Designing an antibody Fv against an ArsR family regulator

The target is a bacterial ArsR family transcriptional regulator: MKLLFHPKRNEIELSSVLQALSDPIRLNIVAEIQLNGEKPCSYFEVPIAKSTMSHHLRTLREAGVVFVRRQGTQRFISIRTKDLEDKFPGLLHSILNAFEVSSKK

The starting Fv, numbered sequentially along each chain: VH: EVQLVESGGGLVQPGGSLRLSCAASGFSIDLHSIHWVRQAPGKGLEWVASIDPFDGDTSYADSVKGRFTISADTSKNTAYLQMNSLRAEDTAVYYCARLNFIPGPGGRPDDSTYWGQGTLVTVSS VL: DIQMTQSPSSLSASVGDRVTITCRASQSIDDKNFAWYQQKPGKAPKLLIYSASTLQSGVPSRFSGSRSGTDFTLTISSLQPEDFATYYCQQFSDDLRVTFGQGTKVELK

Backbone model:
């Protein structure tokens, strides 16, 4: 069984986090997990997309924004809140709050 | 609604090849593991192979390793089982399935185990 | 690999009987990775119980699942005519491997 790549805390880069969050689909994913906690990855499936949802989740994982754990044949996704807050205090909260405000229009 | 539909079964001679298809509808396979399970006539269920399209990870039963290859085409929402060097003991109904249901907090209502109808593979001279 | 050994391989019972089927894992497994299935001839298996003891939606309450150590038990408290079938236990692993027990056929006496 192949372990999924996650950067260590000290390997998480600001530019990678910002790039991972620069997409409205990925912002919605992270906002949903922030609000409601850990989800199975299948929670985010959509009927049609030019990019597959697995690509979006992988992009967030490889940037260090989220953590993917395995349980049996399923995968669960959560935000790396402690790691992100330790490296970039207040960053994720500010981004998600701005996203919420911009979405109310 | 979630459906899995197998196709590609048939009669083949020993040493031959077949490719089975598992067409999924009502869900996207890119976020789910897909499994092939077979059942020889009058016998029990035997797991054959699994794929997780999320990272391309695969596993095979020892009885088929090196002869069978599982794959997925997420753009067609379809999984495949390529069966090479077929033997008489590979004769079975082959099911594709989405196995295991672990409802997490906020899980989807349709998170459940689903099986296809099966497709018969007969290996006989 | 984890082995799943079911007992008995078959049994004969009458309507109204209490039926108990046991599945032993060769090593400790997580309850969340264990399930029971029912299969009737010519049909795909049907999920009865997941996470060792949780009834799937639509499954009658006469079915129950439990665990003691490495032994998992399926119980039918009062057998009905539609319960004559073959029953399988199943486990999952984090490396995508699946193991079924060999099955228990429940027949009308």
């Amino acid at each position: 069984m192949k372990l999924l790549f996650h950067p260590k805390r000290n390997e998480i880069e600001l530019s990678s986090v910002l790039q991972a969050l620069s997409d409205p689909i990925r912002l919605n994913i992270v906002a949903e997990i922030q609000l409601n906690g850990e989800k199975p990855c299948s929670y985010f499936e959509v009927p049609i997309a030019k990019s597959t949802m697995s690509h979006h989740l992988r992009t967030l994982r490889e940037a260090g924004v989220v953590f993917v754990r395995r349980q049996g044949t399923q995968r669960f996704i959560s935000i790396r809140t402690k790691d992100l807050e330790d490296k970039f205090p207040g960053l994720l909260h500010s981004i998600l709050n701005a996203f919420e405000v911009s979405s109310k229009k | 609604e979630v459906q899995l539909v197998e196709s590609g079964g048939g009669l083949v001679q020993p040493g031959g090849s077949l490719r089975l298809s598992c067409a999924a509808s009502g869900f996207s396979i890119d976020l789910h593991s897909i499994h092939w399970v077979r059942q020889a006539p009058g016998k029990g269920l035997e797991w054959v192979a699994s794929i997780d399209p999320f990272d391309g990870d695969t596993s095979y039963a020892d009885s088929v390793k090196g002869r069978f290859t599982i794959s997925a085409d997420t753009s067609k929402n379809t999984a495949y089982l390529q069966m090479n060097s077929l033997r008489a003991e590979d004769t079975a109904v082959y099911y594709c399935a989405r196995l295991n249901f672990i409802p997490g907090p906020g899980g989807r209502p349709d998170d459940s185990t689903y099986w296809g109808q099966g497709t018969l593979v007969t290996v006989s001279s | 690999d984890i082995q799943m050994t079911q007992s008995p391989s078959s049994l004969s019972a009458s309507v109204g009987d209490r039926v108990t089927i046991t599945c032993r894992a060769s090593q400790s497994i997580d309850d969340k990775n264990f399930a029971w299935y029912q299969q009737k001839p010519g049909k795909a298996p049907k999920l009865l119980i997941y996470s060792a003891s949780t009834l799937q939606s639509g499954v009658p309450s006469r079915f129950s699942g439990s665990r003691s150590g490495t032994d998992f038990t399926l119980t039918i408290s009062s057998l009905q005519p539609e319960d004559f079938a073959t029953y399988y236990c199943q486990q999952f692993s984090d490396d995508l491997r699946v193991t079924f027990g060999q099955g228990t056929k429940v027949e009308l006496k």

Every structure and binding outcome here is a computed prediction, not a measurement.

1. Does VH D52→Q/F54→Q/G106→E raise binding? In CDR-H2, D52 forms a salt bridge with the target's R75, and F54 lies against its S54, L57 and R75. G106, in CDR-H3, only grazes the target. Predicted binding rises, making this the current lead. VH Q54 rests on the target's C41 and S54, while VH Q52 and E106 contribute little directly. VH D57 picks up the bridge to R75 and VH L31 reaches the target's L57, so neighbours may be compensating.

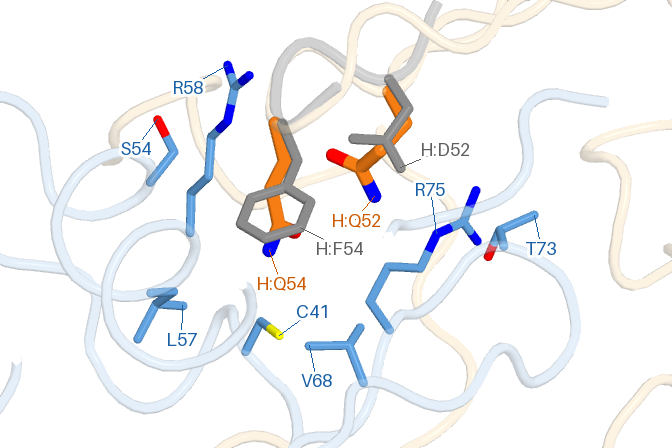
VH F54→Q/D52→Q near the target's C41, S54 and R75, with old side chains gray, new ones orange and target residues blue. Here and below, any dashes link polar atoms that lie close in one sampled model; the discussion ignores those that don't recur across predictions.

2. Is the binder improved by VH L31→P? This CDR-H1 leucine nestles among the target's C41, S42, M53, S54 and L57. It appears not: predicted binding falls sharply, and the model finds no convincing complex. Proline probably cannot fill the same space, and it may also distort the loop.

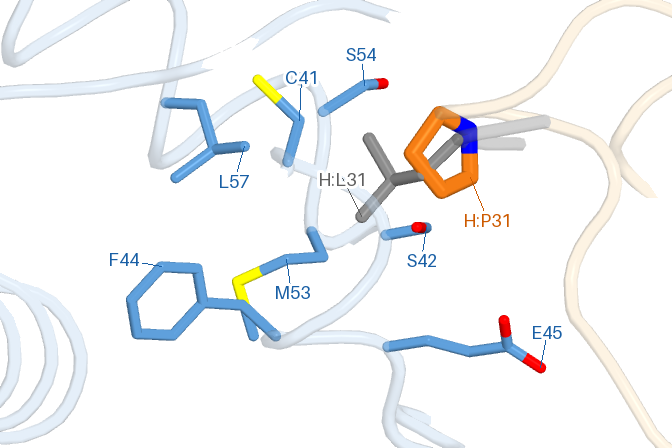
VH L31→P, overlaid on the earlier pose beside the target's C41, M53 and L57.

3. Does VH D30→F improve binding? The CDR-H1 aspartate hydrogen-bonds to the backbone of the target's M53 and S54, and to the S54 side chain. No, predicted binding is much worse, with no reliable pose. A phenyl ring cannot accept those bonds, which likely anchor the loop.

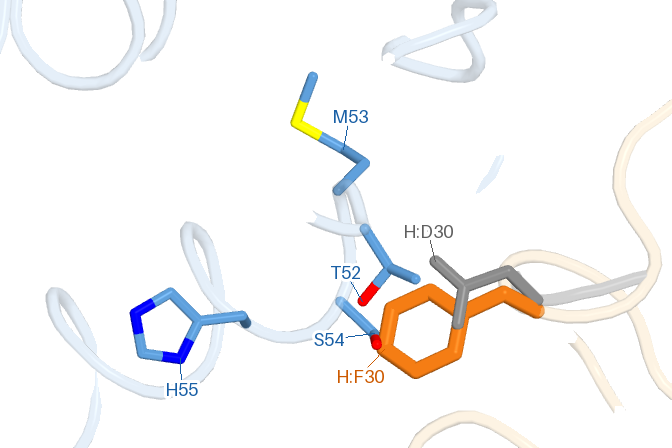
VH D30→F, overlaid on the earlier pose beside the target's T52, M53 and S54.

4. VL F92→E: good idea or bad? The CDR-L3 phenylalanine leans on the target's G72 and T73. Good, by the prediction: affinity rises, and this becomes the current lead. Glutamate keeps both contacts and adds hydrogen bonds to T73's backbone and hydroxyl, so this target loop seems to favor a polar partner. Elsewhere, VH E106 gains a salt bridge with the target's K39.

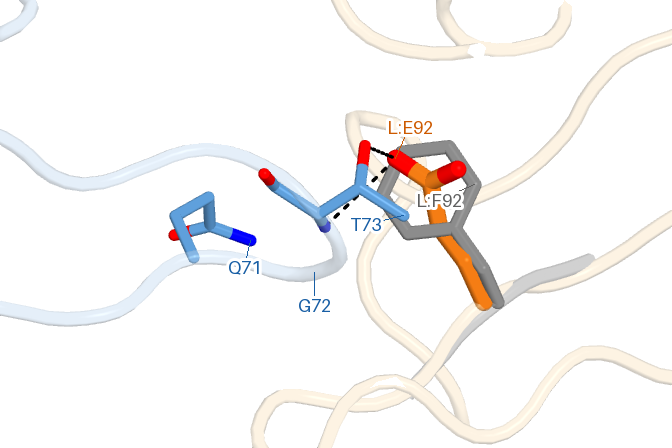
VL F92→E against the target's Q71, G72 and T73.

5. On a budget that covers only improvements, does VL N33→D/E92→F/D94→S qualify? These residues hydrogen-bond to the target's Q71, T73 and G72, respectively. It doesn't; predicted binding goes down. All of those bonds disappear, and VL D30 and K32 let go of Q71 too. The light chain's polar grip probably matters, though the blame cannot be divided.

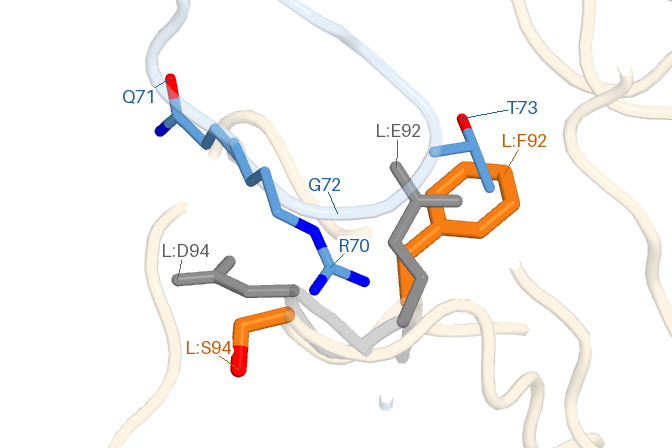
VL D94→S/E92→F along the target's R70, Q71, G72 and T73.

6. Should we expect VH H32→K/VL D95→W to change binding? VH H32 touches the target's S42 and hydrogen-bonds to its E45, while VL D95 rests on its M1. Yes, predicted binding becomes far worse. The lysine forms a salt bridge with E45, and the tryptophan covers the target's R70 and T73 through R75. However, VH D55 and D57 lose contacts with the target's N-terminus, so the bulky ring may be displacing useful interactions.

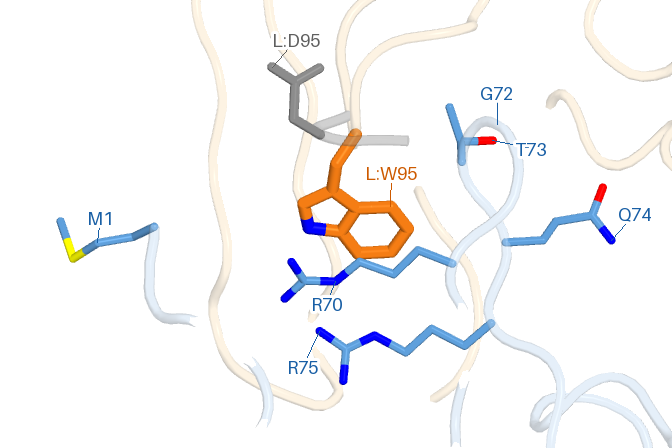
VL D95→W with the target's M1, R70, T73 and R75.

7. Does VH L31→I/H32→N/S33→D/D55→E raise binding? L31 and H32 cover the target's surface around S42 and E45, S33 skims its T73, and D55 pairs with its R75 while holding K2 and L4. It doesn't: predicted binding plunges, and no dependable pose emerges. The substitutions sound mild, but together they may spoil a close fit across two loops.

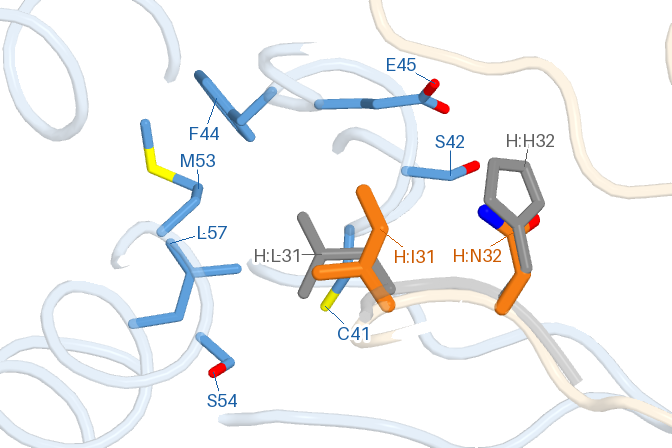
VH L31→I/H32→N, overlaid on the earlier pose near the target's S42, E45 and M53.

8. Is the binder improved by VH Q52→D/Q54→F/E106→D with VL E92→F? In that order, they contact the target's R75, S54, K39 and G72–T73. It appears not; modelled binding worsens greatly. This nearly restores the starting sequence. VH D52 regains its bridge to R75 and VH F54 its broad packing, but the K39 bridge and the bonds from VL E92 to T73 vanish. Those losses may contribute, and a bigger ring evidently guarantees nothing.

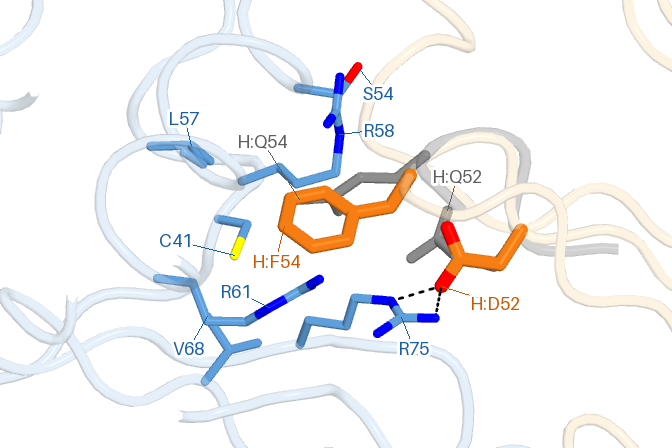
VH Q54→F/Q52→D near the target's C41, S54, L57 and R75.

9. Does VH N100→D/VL S93→R improve binding? VH N100, in CDR-H3, sits against the target's T73 and Q74, while VL S93 brushes G72 and T73. Yes, predicted binding improves, and both substitutions enter the current lead. The aspartate keeps only Q74, the arginine stays marginal, and VH S33 regains a hydrogen bond to T73's backbone. The benefit may be indirect, as these contacts explain little.

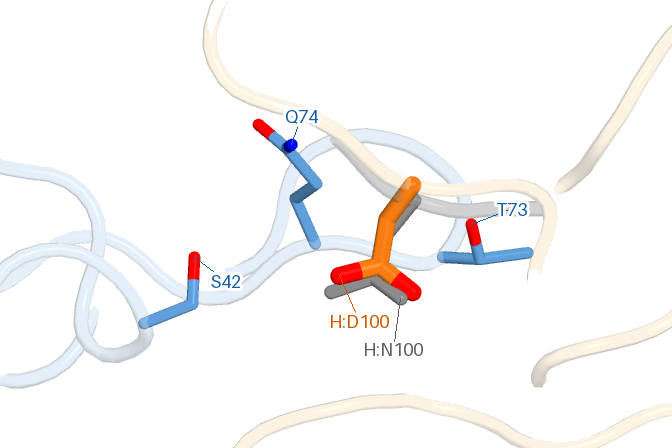
VH N100→D beside the target's T73 and Q74.

10. Is VH F101→Y/VL V98→T a good idea? VH F101 bonds to the target's Q74 through its backbone, and VL V98 scarcely reaches T73. Not here: predicted binding drops steeply, leaving no trustworthy pose. Each substitution introduces just a hydroxyl, and the contacts do not account for so large an effect.

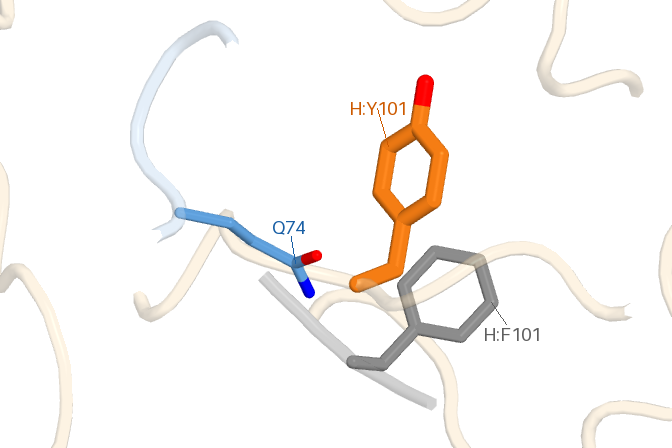
VH F101→Y, overlaid on the earlier pose beside the target's Q74.

11. Does VH F27→I/H35→D/D55→E with VL D94→N earn a place in the budget? VH F27 grazes the target's E45 and P47, VH H35 touches its T73, and VH D55 bridges its R61 and R75. VL D94 meets its R70 and G72. It doesn't; predicted binding goes far down, without a credible complex. Round 7 also included VH D55→E, which casts suspicion on the longer acid, but neither round isolates it.

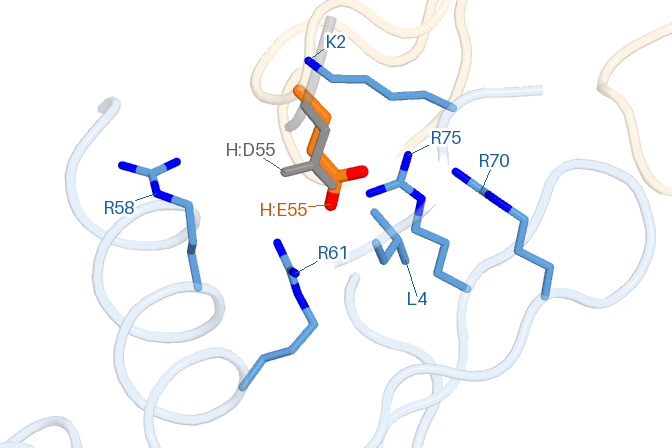
VH D55→E, overlaid on the earlier pose among the target's K2, L4, R61 and R75.

12. Will VH R108→H leave binding intact? This CDR-H3 arginine only just reaches the target's E45. No, the prediction changes for the worse. Histidine makes no lasting contact, and VL E92 loses its bond to the target's T73 backbone. Arginine may supply a loose charge attraction or help shape the loop.

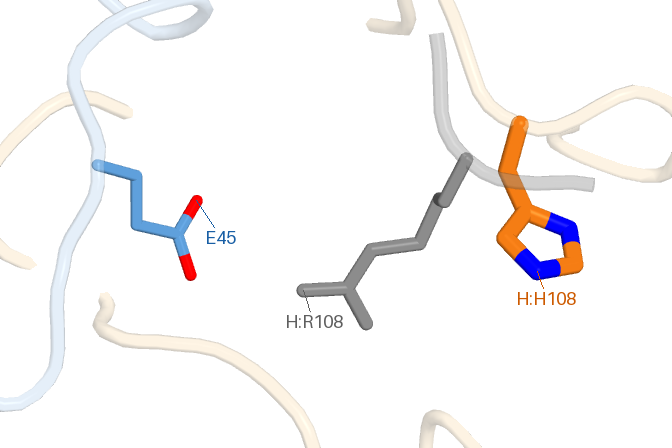
VH R108→H near the target's E45.

13. Does VH D30→L/VL D95→M raise binding? VH D30 hydrogen-bonds to the target's S54, and VL D95 touches its M1. It doesn't; it lowers predicted binding. The Fv docks differently, with the leucine on the target's I25 and N28 and the methionine on its P47. As in round 3, losing the polar anchor at VH position 30 plausibly unsettles the original pose.

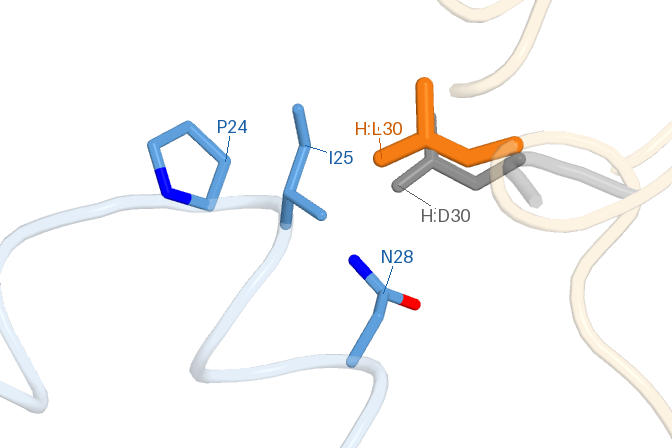
VH D30→L near the target's P24, I25 and N28, with the old binder overlaid on the new pose.

14. Is the binder improved by VL D94→R? The aspartate lies against the target's R70 and hydrogen-bonds to its G72 backbone. It appears not: predicted binding collapses, and the model cannot place the Fv with confidence. A long, positive side chain beside R70 probably brings both repulsion and crowding.

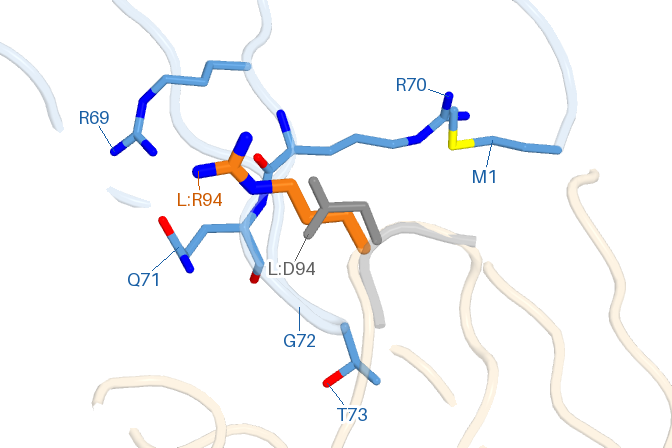
VL D94→R, overlaid on the earlier pose near the target's R70 and G72.

15. Does VH F101→Y/P103→G/G104→I improve binding? Of these CDR-H3 residues, only F101 holds the target steadily, through its backbone bond to Q74. No, the prediction is roughly neutral, so the current lead stays. Tyrosine keeps that bond, and the other two remain out of contact. VH I102 trades the target's P40 and Y43 for Q71 and a backbone bond to Q74, perhaps an even exchange.

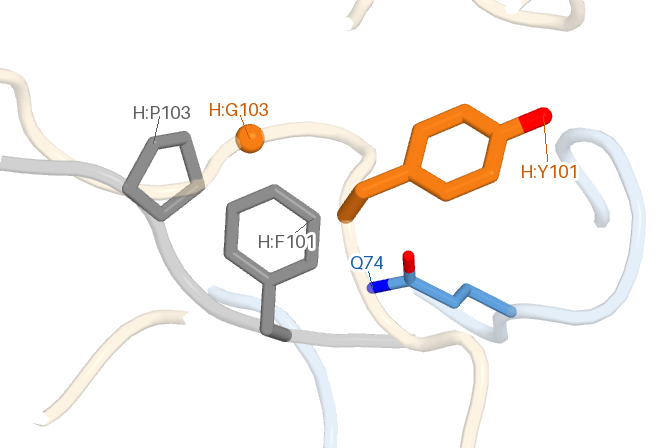
VH F101→Y/P103→G near the target's Q74, with the old binder overlaid on the new pose.

16. What about VH P53→T/F101→Y/G104→I with VL V98→T: good idea or bad? VH P53 and G104 have no stable contacts, VH F101 bonds to the target's Q74, and VL V98 skims its T73. Good: predicted affinity rises, and all four join the current lead. VH I104 now packs against the target's F76, a natural hydrophobic pairing, while the others gain no contacts. The isoleucine made no such contact in round 15, and this set includes the pair from round 10, so the effects seem to depend on neighbouring residues.

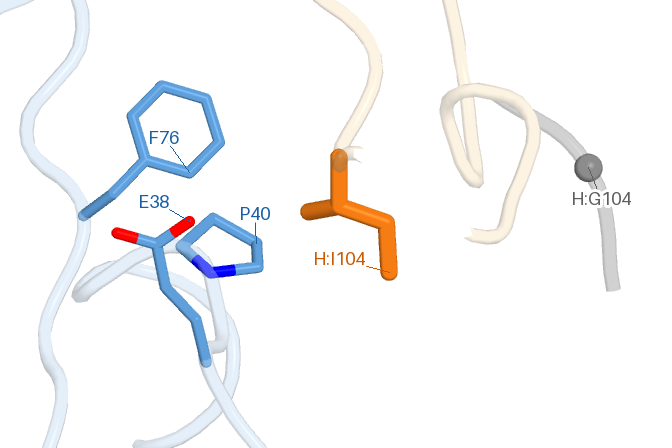
VH G104→I near the target's E38, P40 and F76, with the old binder overlaid on the new pose.

17. Does VH D57→S/D100→N/I102→L with VL R93→S qualify as an improvement? VH D57 holds the target's M1 and K2, VH D100 touches its Q74, and VH I102 spans its Q71, Q74 and F76. VL R93 is peripheral. It doesn't; predicted binding declines. The asparagine and leucine preserve their contacts, but VH S57 largely releases the N-terminus. That loss may be responsible, as may the undoing of round 9.

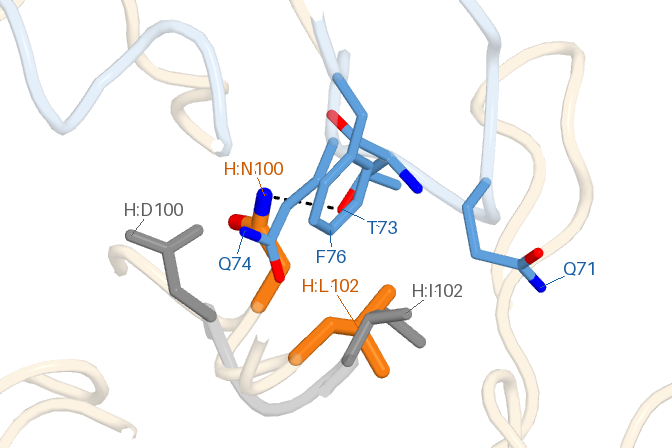
VH I102→L/D100→N beside the target's Q71, Q74 and F76.

18. Should we expect VH Y101→D/VL L96→E to change binding? VH Y101 makes the backbone bond to the target's Q74, and VL L96 presses on its T73. Yes, predicted binding is far worse, with no well-defined pose. Two new acids close to VH D100 and VL E92 may concentrate too much negative charge where nonpolar packing is needed.

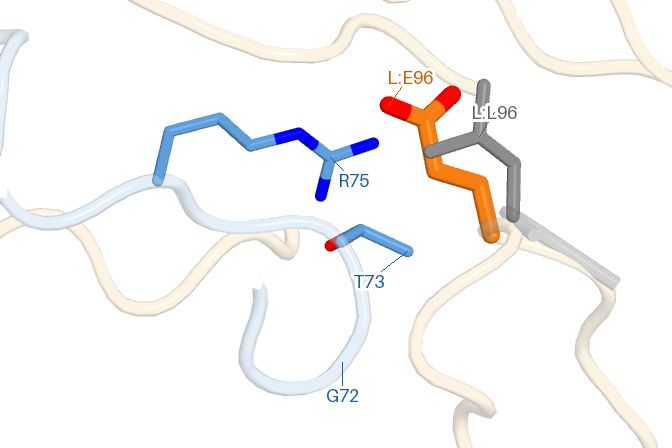
VL L96→E, overlaid on the earlier pose near the target's G72, T73 and R75.

The best design comes from round 16, with a confidently modelled interface and far better predicted binding than the start. It carries VH D52→Q/P53→T/F54→Q/N100→D/F101→Y/G104→I/G106→E and VL F92→E/S93→R/V98→T.

Its sequence is: VH: EVQLVESGGGLVQPGGSLRLSCAASGFSIDLHSIHWVRQAPGKGLEWVASIQTQDGDTSYADSVKGRFTISADTSKNTAYLQMNSLRAEDTAVYYCARLDYIPIPEGRPDDSTYWGQGTLVTVSS VL: DIQMTQSPSSLSASVGDRVTITCRASQSIDDKNFAWYQQKPGKAPKLLIYSASTLQSGVPSRFSGSRSGTDFTLTISSLQPEDFATYYCQQERDDLRTTFGQGTKVELK

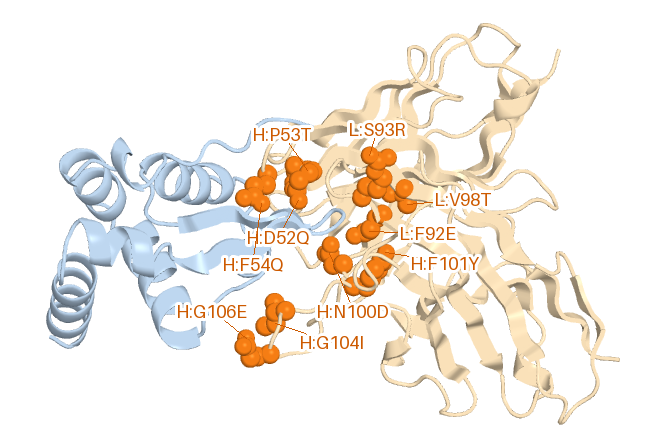
The final complex, with the target pale blue, the binder pale orange and side chains that differ from the start as orange spheres.

The predictions favor a binder that surrounds the target's R70–F76 hairpin with polar partners. Glutamate at VL 92 bonds to T73 and is the only substitution to help on its own. Aspartate at VL 94 meets R70 and G72, and VL N33 holds Q71. Nonpolar side chains complete the grip, with VL L96 on T73 and VH I102 and I104 on F76.

Beside the hairpin, the predictions favor aspartate at VH 30 for the target's S54, and leucine at VH 31 for the patch around C41, M53 and L57. Aspartates at VH 55 and 57 suit R75 and the N-terminus, while glutamines at VH 52 and 54 and arginine at VH 108 are worth keeping.

They argue against hydrophobic residues at VH 30, proline at VH 31 and arginine at VL 94. Tryptophan at VL 95, glutamate at VH 55 and acids at VH 101 or VL 96 are also suspect, though each was tried only alongside other substitutions.